Interviewer: The target is a LytTR family transcriptional regulator from Bacteroidota, possibly just one domain of it.

Target sequence: MEESPNNTLKPIVLKTSVGFIFYDYIEVIMCCADGNNTIVFTTLKESSVKILHRISYIEKKYQNEKFLRCHKSYMINLVYLEKLLVKTHQAQLKGGYTVPLSNDCWRKLRNLTETSI

Starting minibinder: SLSRERQVMQAARYLLMGGSKNPGVREIAEEMREALKTAKSWDELYRRIEALDARFQEIKAAQQ

In silico complex, binder last:
């Protein structure tokens, strides 16, 4: 591992069918499970990429990053979280993405919004 | 770890306050988003979350 300033988060390195791709945390919007693979959605020109790992593998490898596993099939980057859709128990993200929340995740998030001013 | 999971959930809760009718609360949500973008270490993120929590508690107290 190359030594870097402690004030910098490590890059995200993911395996694709043609090699490895590097992302900064801010470039990843969300991940969606696709069988044994994961579709990663990004802010870059190639806005989605198939990753040759299960979503749970990515979650574990990057457990120190500010992602939220909000559902069995979805993991979101908190930077892009905007609001909850109360009727459908979904999260809406910047960039037009809408993802479901597990019952547990919904309950945990609902409590704070119910006490908000 | 437990602290990281708590940070993630706490950050999510503040981000979701962006729809609040209270402008001070909306500001907290935007500052949380900036902290997620720009903090260079977990220690810096902790400090910024603690500061936002203190401001949120002040806003809550002022409305009672």
């Amino acid at each position: 591992m190359e030594e870097s300033p402690n004030n910098t988060l490590k890059p995200i390195v993911l395996k694709t069918s043609v090699g490895f791709i590097f992302y900064d945390y801010i470039e990843v919007i969300m991940c969606c499970a696709d069988g044994n693979n994961t579709i990663v959605f990004t802010t870059l020109k190639e806005s989605s990429v198939k990753i040759l790992h299960r979503i749970s593998y990515i979650e574990k490898k990057y457990q120190n990053e500010k992602f939220l596993r909000c559902h069995k099939s979805y993991m979101i980057n908190l930077v892009y979280l905007e609001k909850l859709l109360v009727k459908t128990h979904q999260a809406q993200l910047k960039g037009g993405y809408t993802v479901p929340l597990s019952n547990d995740c919904w309950r945990k998030l609902r409590n704070l919004t119910e006490t908000s001013i | 770890s437990l602290s990281r999971e708590r940070q993630v959930m706490q950050a999510a809760r503040y981000l979701l306050m962006g729809g609040s009718k209270n402008p001070g609360v909306r500001e907290i949500a935007e500052e949380m988003r900036e902290a997620l973008k720009t903090a260079k270490s977990w220690d810096e993120l902790y400090r910024r979350i603690e500061a936002l929590d203190a401001r949120f508690q002040e806003i809550k107290a002022a409305q009672q």

Designer: All structures and binding changes here are computed by a model, not measured.

Interviewer: If the first trial puts aspartate in place of the binder's Arg13 and asparagine in place of Trp42, would binding suffer?

Designer: Yes, predicted binding suffers. Arg13, in helix 1, hydrogen-bonds to the backbone of target Lys108 and leans on Leu112. Trp42, in helix 3, hydrogen-bonds to the backbone of target Asn64 and rests against Asn64 and Lys66. The shorter replacements may lack the reach, but the variant has no reliable placement, and either mutation could be responsible.

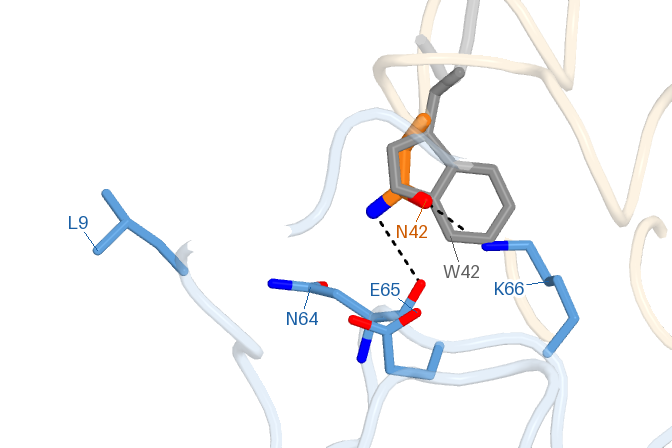
Asparagine in place of Trp42 near target Asn64 and Lys66, with the old side chain gray, the new one orange and target residues blue. Throughout, dashed lines are the polar contacts of just the one model drawn; only those that persist from model to model count as bonds in the text.

Interviewer: Can a variant with methionine in place of Leu16 out-bind the starting design?

Designer: No, it is predicted to fall short. Leu16, in helix 1, sits among target Leu81, Lys83, Leu84 and Leu109. Methionine is also hydrophobic, yet its binding position is uncertain, so branched leucine may fit better than a longer, flexible chain.

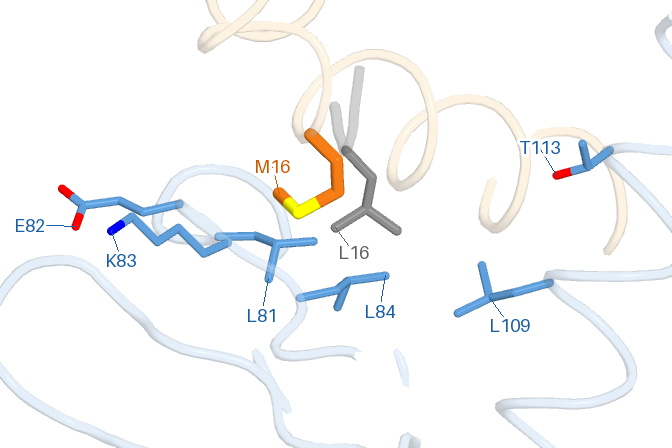
Methionine in place of Leu16, near target Leu81, Lys83, Leu84 and Leu109.

Interviewer: Aspartate in place of Leu16, with arginine in place of Leu36, would impair recognition of the target. True?

Designer: True, modelled recognition is badly impaired. Leu36, in helix 2, lies against target Lys66, Leu78 and Val79, so both mutations bring charge to largely nonpolar surfaces. That is a plausible cause, though no dependable complex emerges and their effects can't be separated.

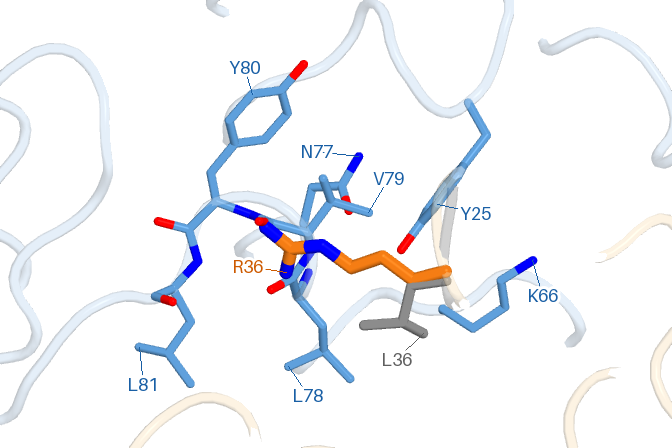
Arginine in place of Leu36, laid onto the earlier design's pose near target Lys66, Leu78 and Val79.

Interviewer: Would I regret ordering asparagine in place of Gln57?

Designer: No, predicted binding improves greatly, and this becomes the current lead. Neither residue at this helix 3 position keeps contact with the target. Elsewhere, binder Met9 gains contact with target Leu112 and binder Gln63 leaves target Ile117, but that hardly explains so large a gain.

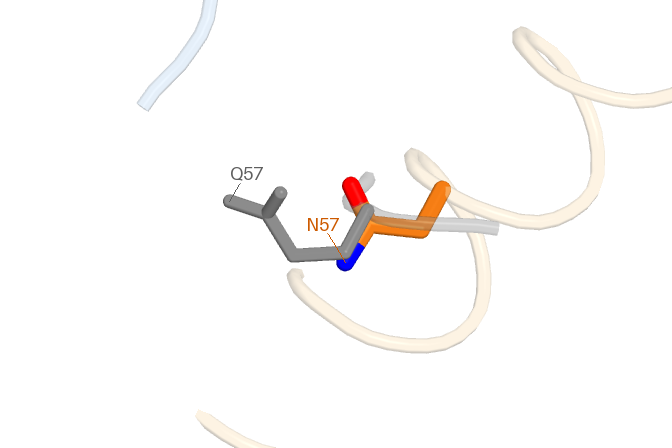
Asparagine in place of Gln57, with no target residue close enough to draw.

Interviewer: Does leucine in place of Ala39, with alanine in place of Ser41, weaken binding?

Designer: Yes, severely, the model says. Both sit in the loop between helices 2 and 3, where Ala39 grazes target Leu9 and Ser41 makes no lasting contact. The variant can't be placed with confidence. Leucine might crowd the loop, or losing serine might unsettle the start of helix 3.

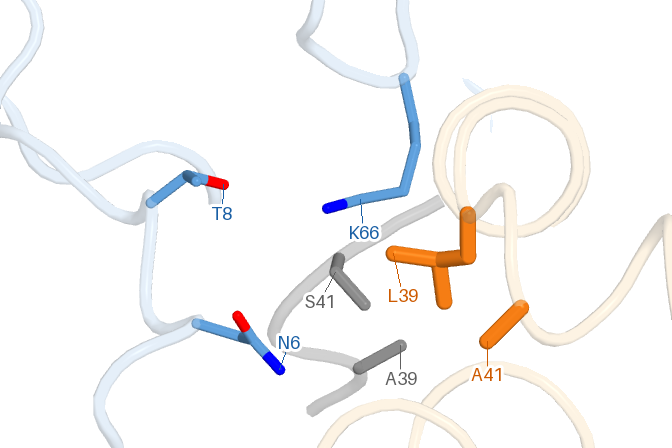
Leucine in place of Ala39 and alanine in place of Ser41, laid onto the earlier design's pose near target Asn6, Thr8 and Lys66.

Interviewer: With leucine in place of Val8 and phenylalanine in place of Met9, would binding suffer?

Designer: No, it is predicted to improve, and both mutations join the current lead. In helix 1, position 8 keeps target Leu78 and trades Leu68 for Lys66. Position 9 keeps target Lys108 and Leu109, leaves Leu112, and picks up Leu68 and Cys105. Binder Leu36 also gains a backbone hydrogen bond to Lys66. The larger side chains probably fill this nonpolar patch better, though neither can take sole credit.

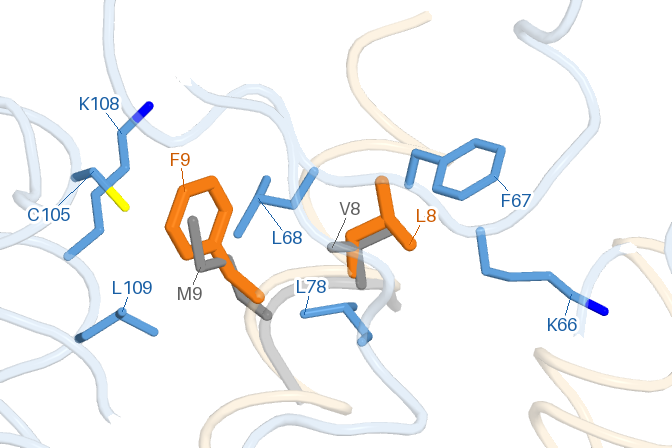
Leucine in place of Val8 and phenylalanine in place of Met9, near target Lys66, Leu68, Leu78, Cys105 and Leu109.

Interviewer: Can glutamine in place of Lys40 beat the current lead?

Designer: No, the predictions are about level, so lysine stays. This loop residue touches target Ser4 and makes a backbone hydrogen bond to it, whereas glutamine only brushes Asn6 and Asn7. These contacts near the target's N-terminus seem to matter little.

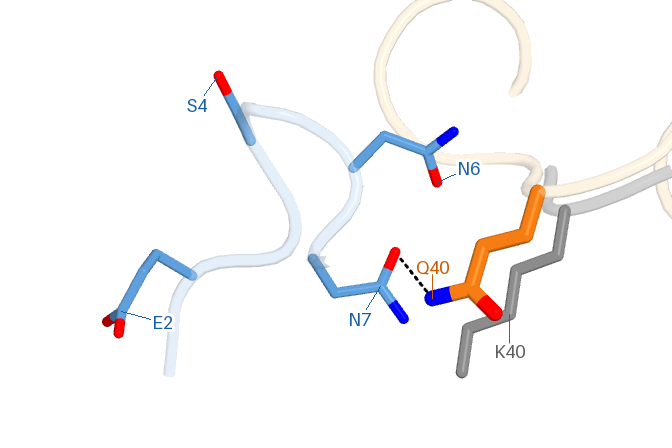
Glutamine in place of Lys40, near target Ser4, Asn6 and Asn7.

Interviewer: Glutamate in place of Leu45 would impair recognition. True?

Designer: True, according to the model. Both residues at this helix 3 position lie against target Lys66, but glutamate forms no salt bridge with it. Meanwhile, binder Arg4 and Trp42 lose their hydrogen bonds to target Asn64, and Trp42 comes off Lys66. Leucine may help hold those partners in position.

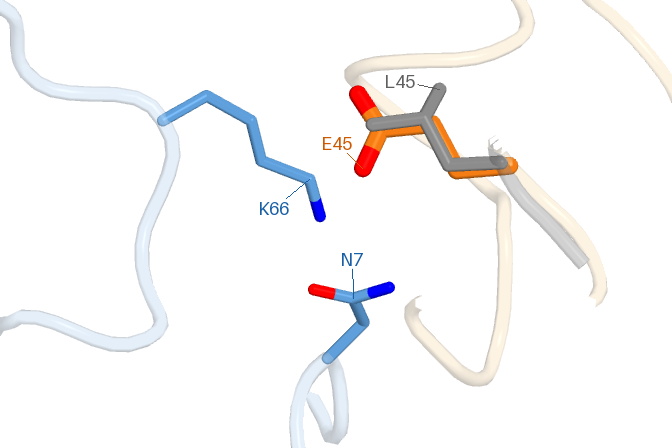
Glutamate in place of Leu45, near target Asn7 and Lys66.

Interviewer: Would I regret serine in place of Gly18 together with leucine in place of Met32?

Designer: Probably, as predicted binding gets much worse. Gly18, in the loop after helix 1, has no regular target contact, and serine just skims target Glu82. Position 32, in helix 2, makes no steady contact either way. The interface doesn't explain the drop; the binder's own turn or packing might be disturbed.

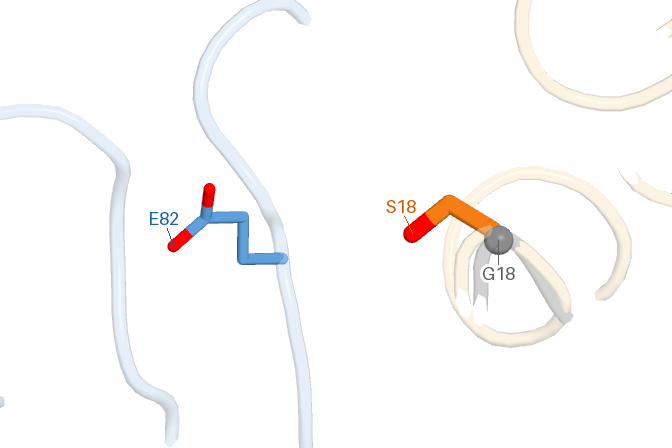
Serine in place of Gly18, near target Glu82.

Interviewer: Does glutamate in place of Arg6 weaken binding?

Designer: No, it strengthens predicted binding and enters the current lead. Neither side chain at this helix 1 position holds on to the target, and binder Leu36 even loses its backbone hydrogen bond to target Lys66. Less positive charge could suit a site rich in lysines, but that is only an inference.

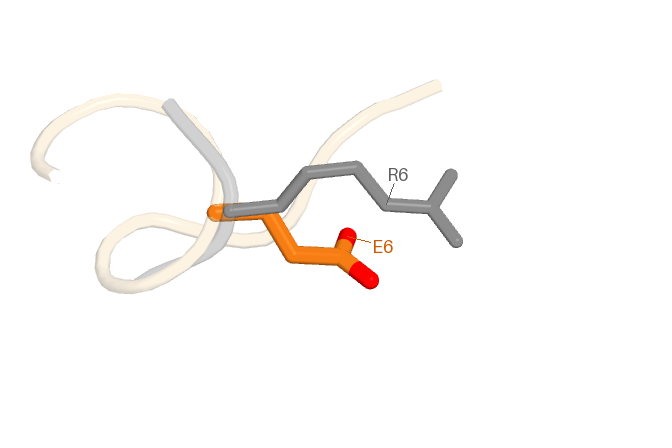
Glutamate in place of Arg6, with no target residue near enough to show.

Interviewer: If we put aspartate in place of Ala39, would binding suffer?

Designer: Yes, the model expects a large loss. In the current lead, this loop alanine makes a backbone hydrogen bond to target Lys66. With aspartate, no trustworthy arrangement is found, despite the opposite charge nearby. Taken with the earlier variant carrying leucine here, this suggests room for only a small side chain.

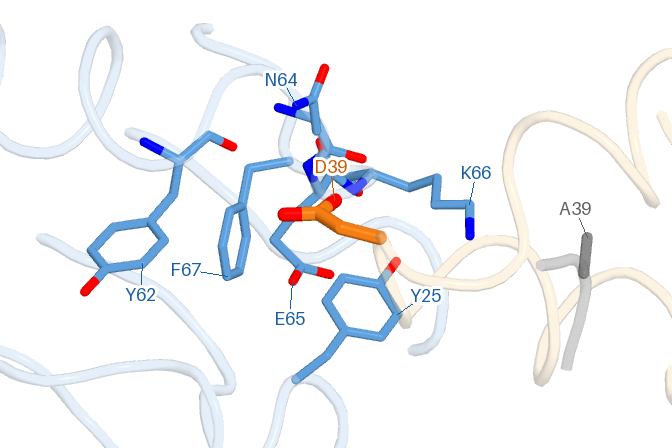
Aspartate in place of Ala39, laid onto the earlier design's pose near target Asn64, Glu65 and Lys66.

Interviewer: Can aspartate in place of Leu8 out-bind the current lead?

Designer: No, it falls far short in the prediction. Leu8 nestles against target Lys66 and Leu78. Aspartate forms a salt bridge with Lys66, and binder Phe9 gains target Leu112, but the packing at position 8 is gone. The charge pair apparently can't repay the lost hydrophobic contact.

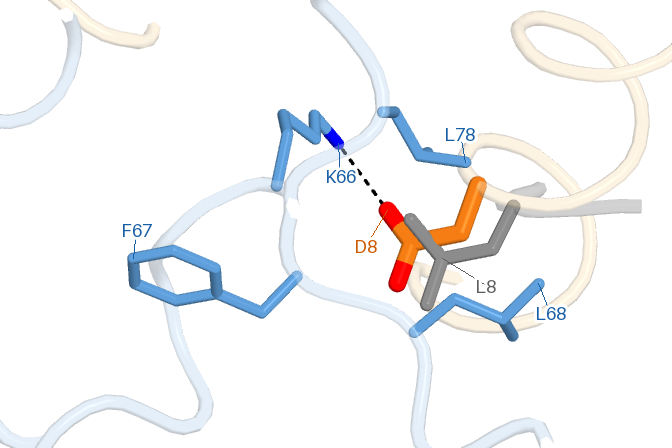
Aspartate in place of Leu8, near target Lys66, Leu68 and Leu78.

Interviewer: Isoleucine in place of Phe9 would impair recognition. True?

Designer: Not true; modelled recognition stays about the same, and the current lead keeps phenylalanine. Isoleucine misses target Cys105 but retains Leu68, Lys108 and Leu109, while binder Arg4 gains a hydrogen bond to the backbone of target Gln63. A sizeable hydrophobic side chain seems sufficient, with or without a ring.

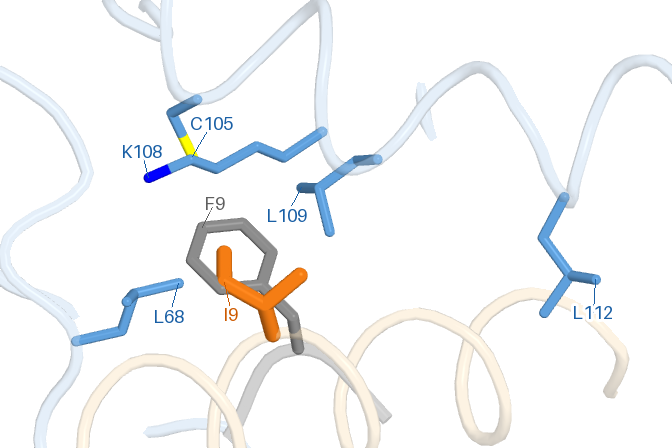
Isoleucine in place of Phe9, near target Leu68, Cys105, Lys108 and Leu109.

Interviewer: Is phenylalanine in place of Ile49 something I'd regret ordering?

Designer: Probably, since computed binding gets worse. Neither residue at this helix 3 position engages the target steadily. However, binder Glu5 loses its salt bridge with target Lys108, and binder Leu16 loses touch with target Thr113. The ring may nudge helix 1 by changing how the helices pack.

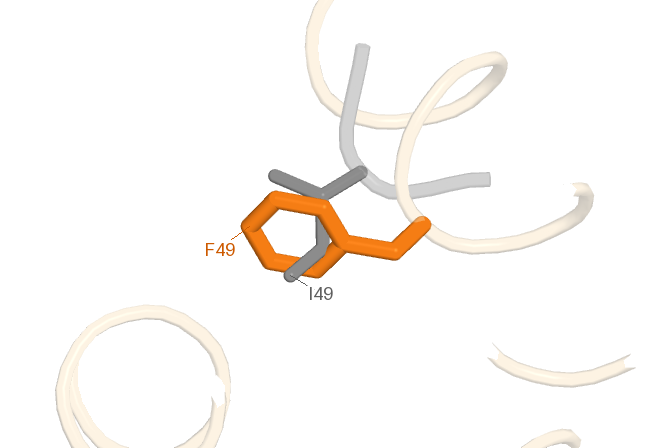
Phenylalanine in place of Ile49, with no target residue within drawing range.

Interviewer: Does asparagine in place of Leu36 weaken binding?

Designer: Yes, it is predicted to. Leu36 presses against target Lys66 and Leu78, whereas asparagine leaves only a backbone hydrogen bond to Lys66. As at position 8, a polar link seems a poor exchange for covering Leu78.

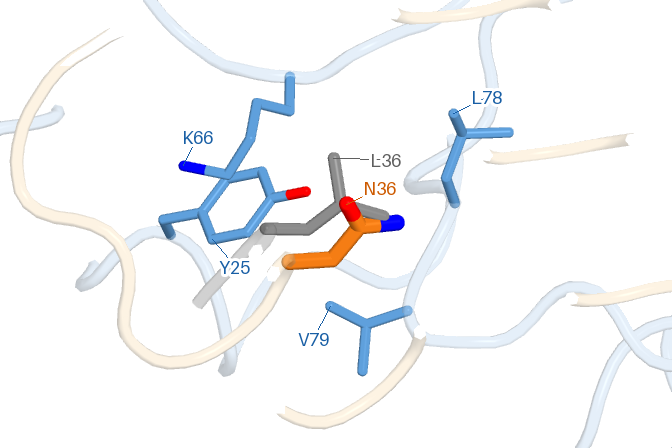
Asparagine in place of Leu36, near target Lys66, Leu78 and Val79.

Interviewer: With aspartate in place of Leu8 and lysine in place of Leu16, would binding suffer?

Designer: Yes, heavily, in the model. Leu8 meets target Lys66 and Leu78, and Leu16 now meets Leu81, Lys83, Leu84 and Thr113. With both charged, the binder has no convincing position on the target. The aspartate alone already causes a large predicted loss, so the lysine's share is unknown.

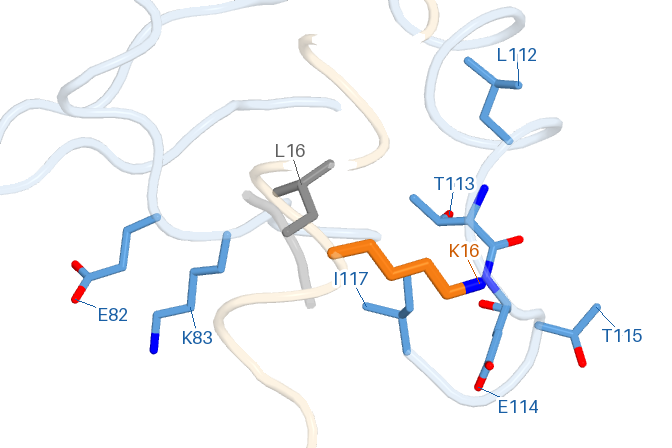
Lysine in place of Leu16, laid onto the earlier design's pose near target Glu82, Lys83 and Thr113.

Interviewer: Can methionine in place of Arg33, with isoleucine in place of Lys37, outdo the current lead?

Designer: No, it is expected to bind far worse. Arg33, in helix 2, hydrogen-bonds to the backbones of target Val79 and Leu81 and lies against Val79 and Lys94. Methionine can't make those bonds and only grazes Val79 and Lys94. A helical turn along, isoleucine keeps Lys37's contact with target Ile26 but loses Val79. The binder shifts, its Leu16 leaving target Thr113 and its Leu36 leaving Leu78. The lost hydrogen bonds are a likely cause, but either mutation may contribute.

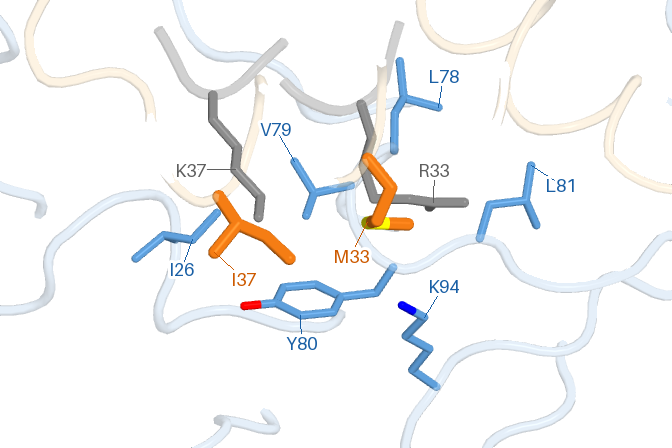
Methionine in place of Arg33 and isoleucine in place of Lys37, near target Ile26, Val79, Leu81 and Lys94.

Interviewer: Histidine in place of Arg33 would impair recognition. True?

Designer: True, as modelled. Histidine keeps the packing and backbone hydrogen bond with target Val79, but loses the bond to Leu81 and the contact with Lys94. Arginine's reach and hydrogen bonding seem to outweigh having its positive charge close to that lysine.

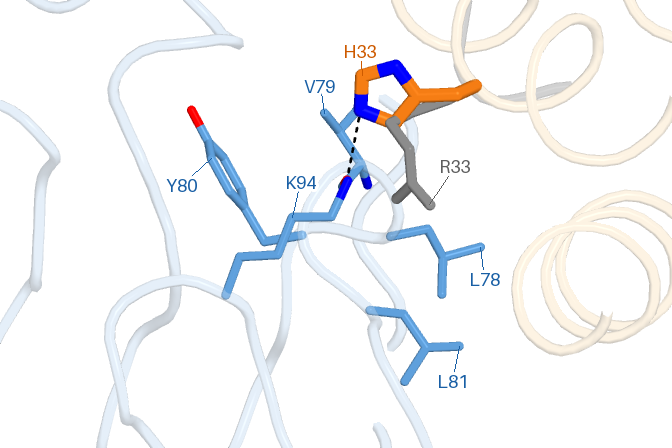
Histidine in place of Arg33, near target Val79, Leu81 and Lys94.

Interviewer: Would I regret ordering arginine in place of Phe9?

Designer: Very likely, because predicted binding drops sharply. Arginine still touches target Lys108 and Leu109, but gives up Leu68 and Cys105 and brings positive charge beside Lys108. Binder Lys60 gains contact with target Ile117, which evidently doesn't compensate. Since isoleucine manages without Cys105, repulsion and the loss of Leu68 look like the better explanation.

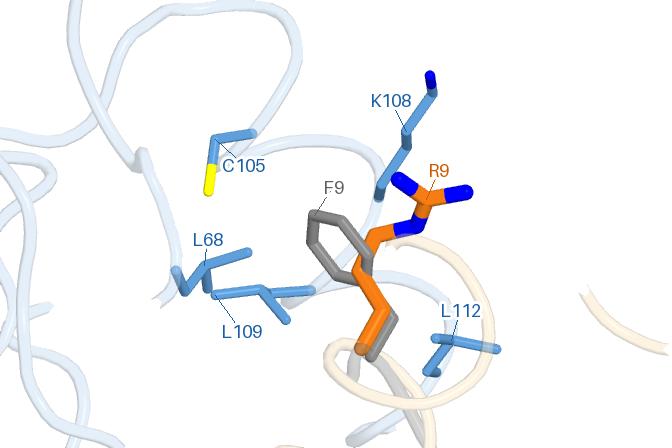
Arginine in place of Phe9, near target Leu68, Cys105, Lys108 and Leu109.

Interviewer: Which design comes out best overall?

Designer: The one with glutamate in place of Arg6, leucine in place of Val8, phenylalanine in place of Met9 and asparagine in place of Gln57. It is predicted to bind far better than the start, with a confidently modelled interface.

Final sequence: SLSREEQLFQAARYLLMGGSKNPGVREIAEEMREALKTAKSWDELYRRIEALDARFNEIKAAQQ

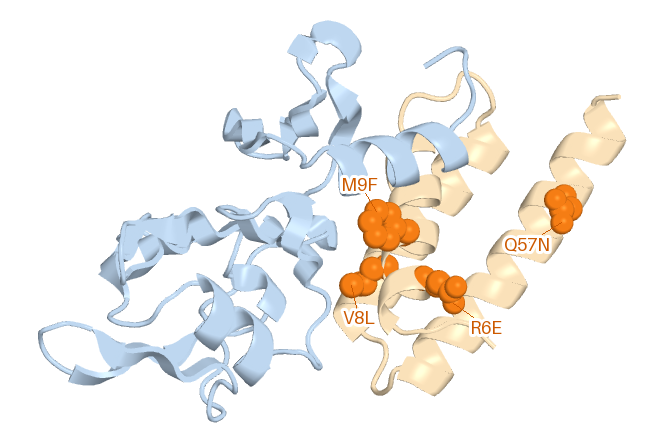
The whole final complex, with the target pale blue, the binder pale orange and side chains that differ from the start as orange spheres.

Interviewer: What does this target want from a binder?

Designer: The predictions favor hydrophobic cover for its nonpolar surface. That means leucine at binder positions 8 and 36 against target Leu78 and Lys66, phenylalanine or isoleucine at 9 against Leu68 and Leu109, and leucine rather than methionine at 16 against Leu81 and Leu84. Binder Ala12 and Leu15 also cover Leu78, though neither is varied.

Around that, they favor arginine at 33 to reach the backbones of target Val79 and Leu81, a small alanine at 39, and leucine at 45 beside Lys66. The final model also pairs binder Arg4 and Trp42 with target Asn64, and binder Glu5 with target Lys108. Glu6 and Asn57 help predicted binding without steady contact, for reasons that remain unclear.

They disfavor trading hydrophobic packing for charged or polar groups, even when a salt bridge results, and placing positive charge at 9 beside target Lys108. Extra bulk at 49 also fares worse, so positions off the interface need care too.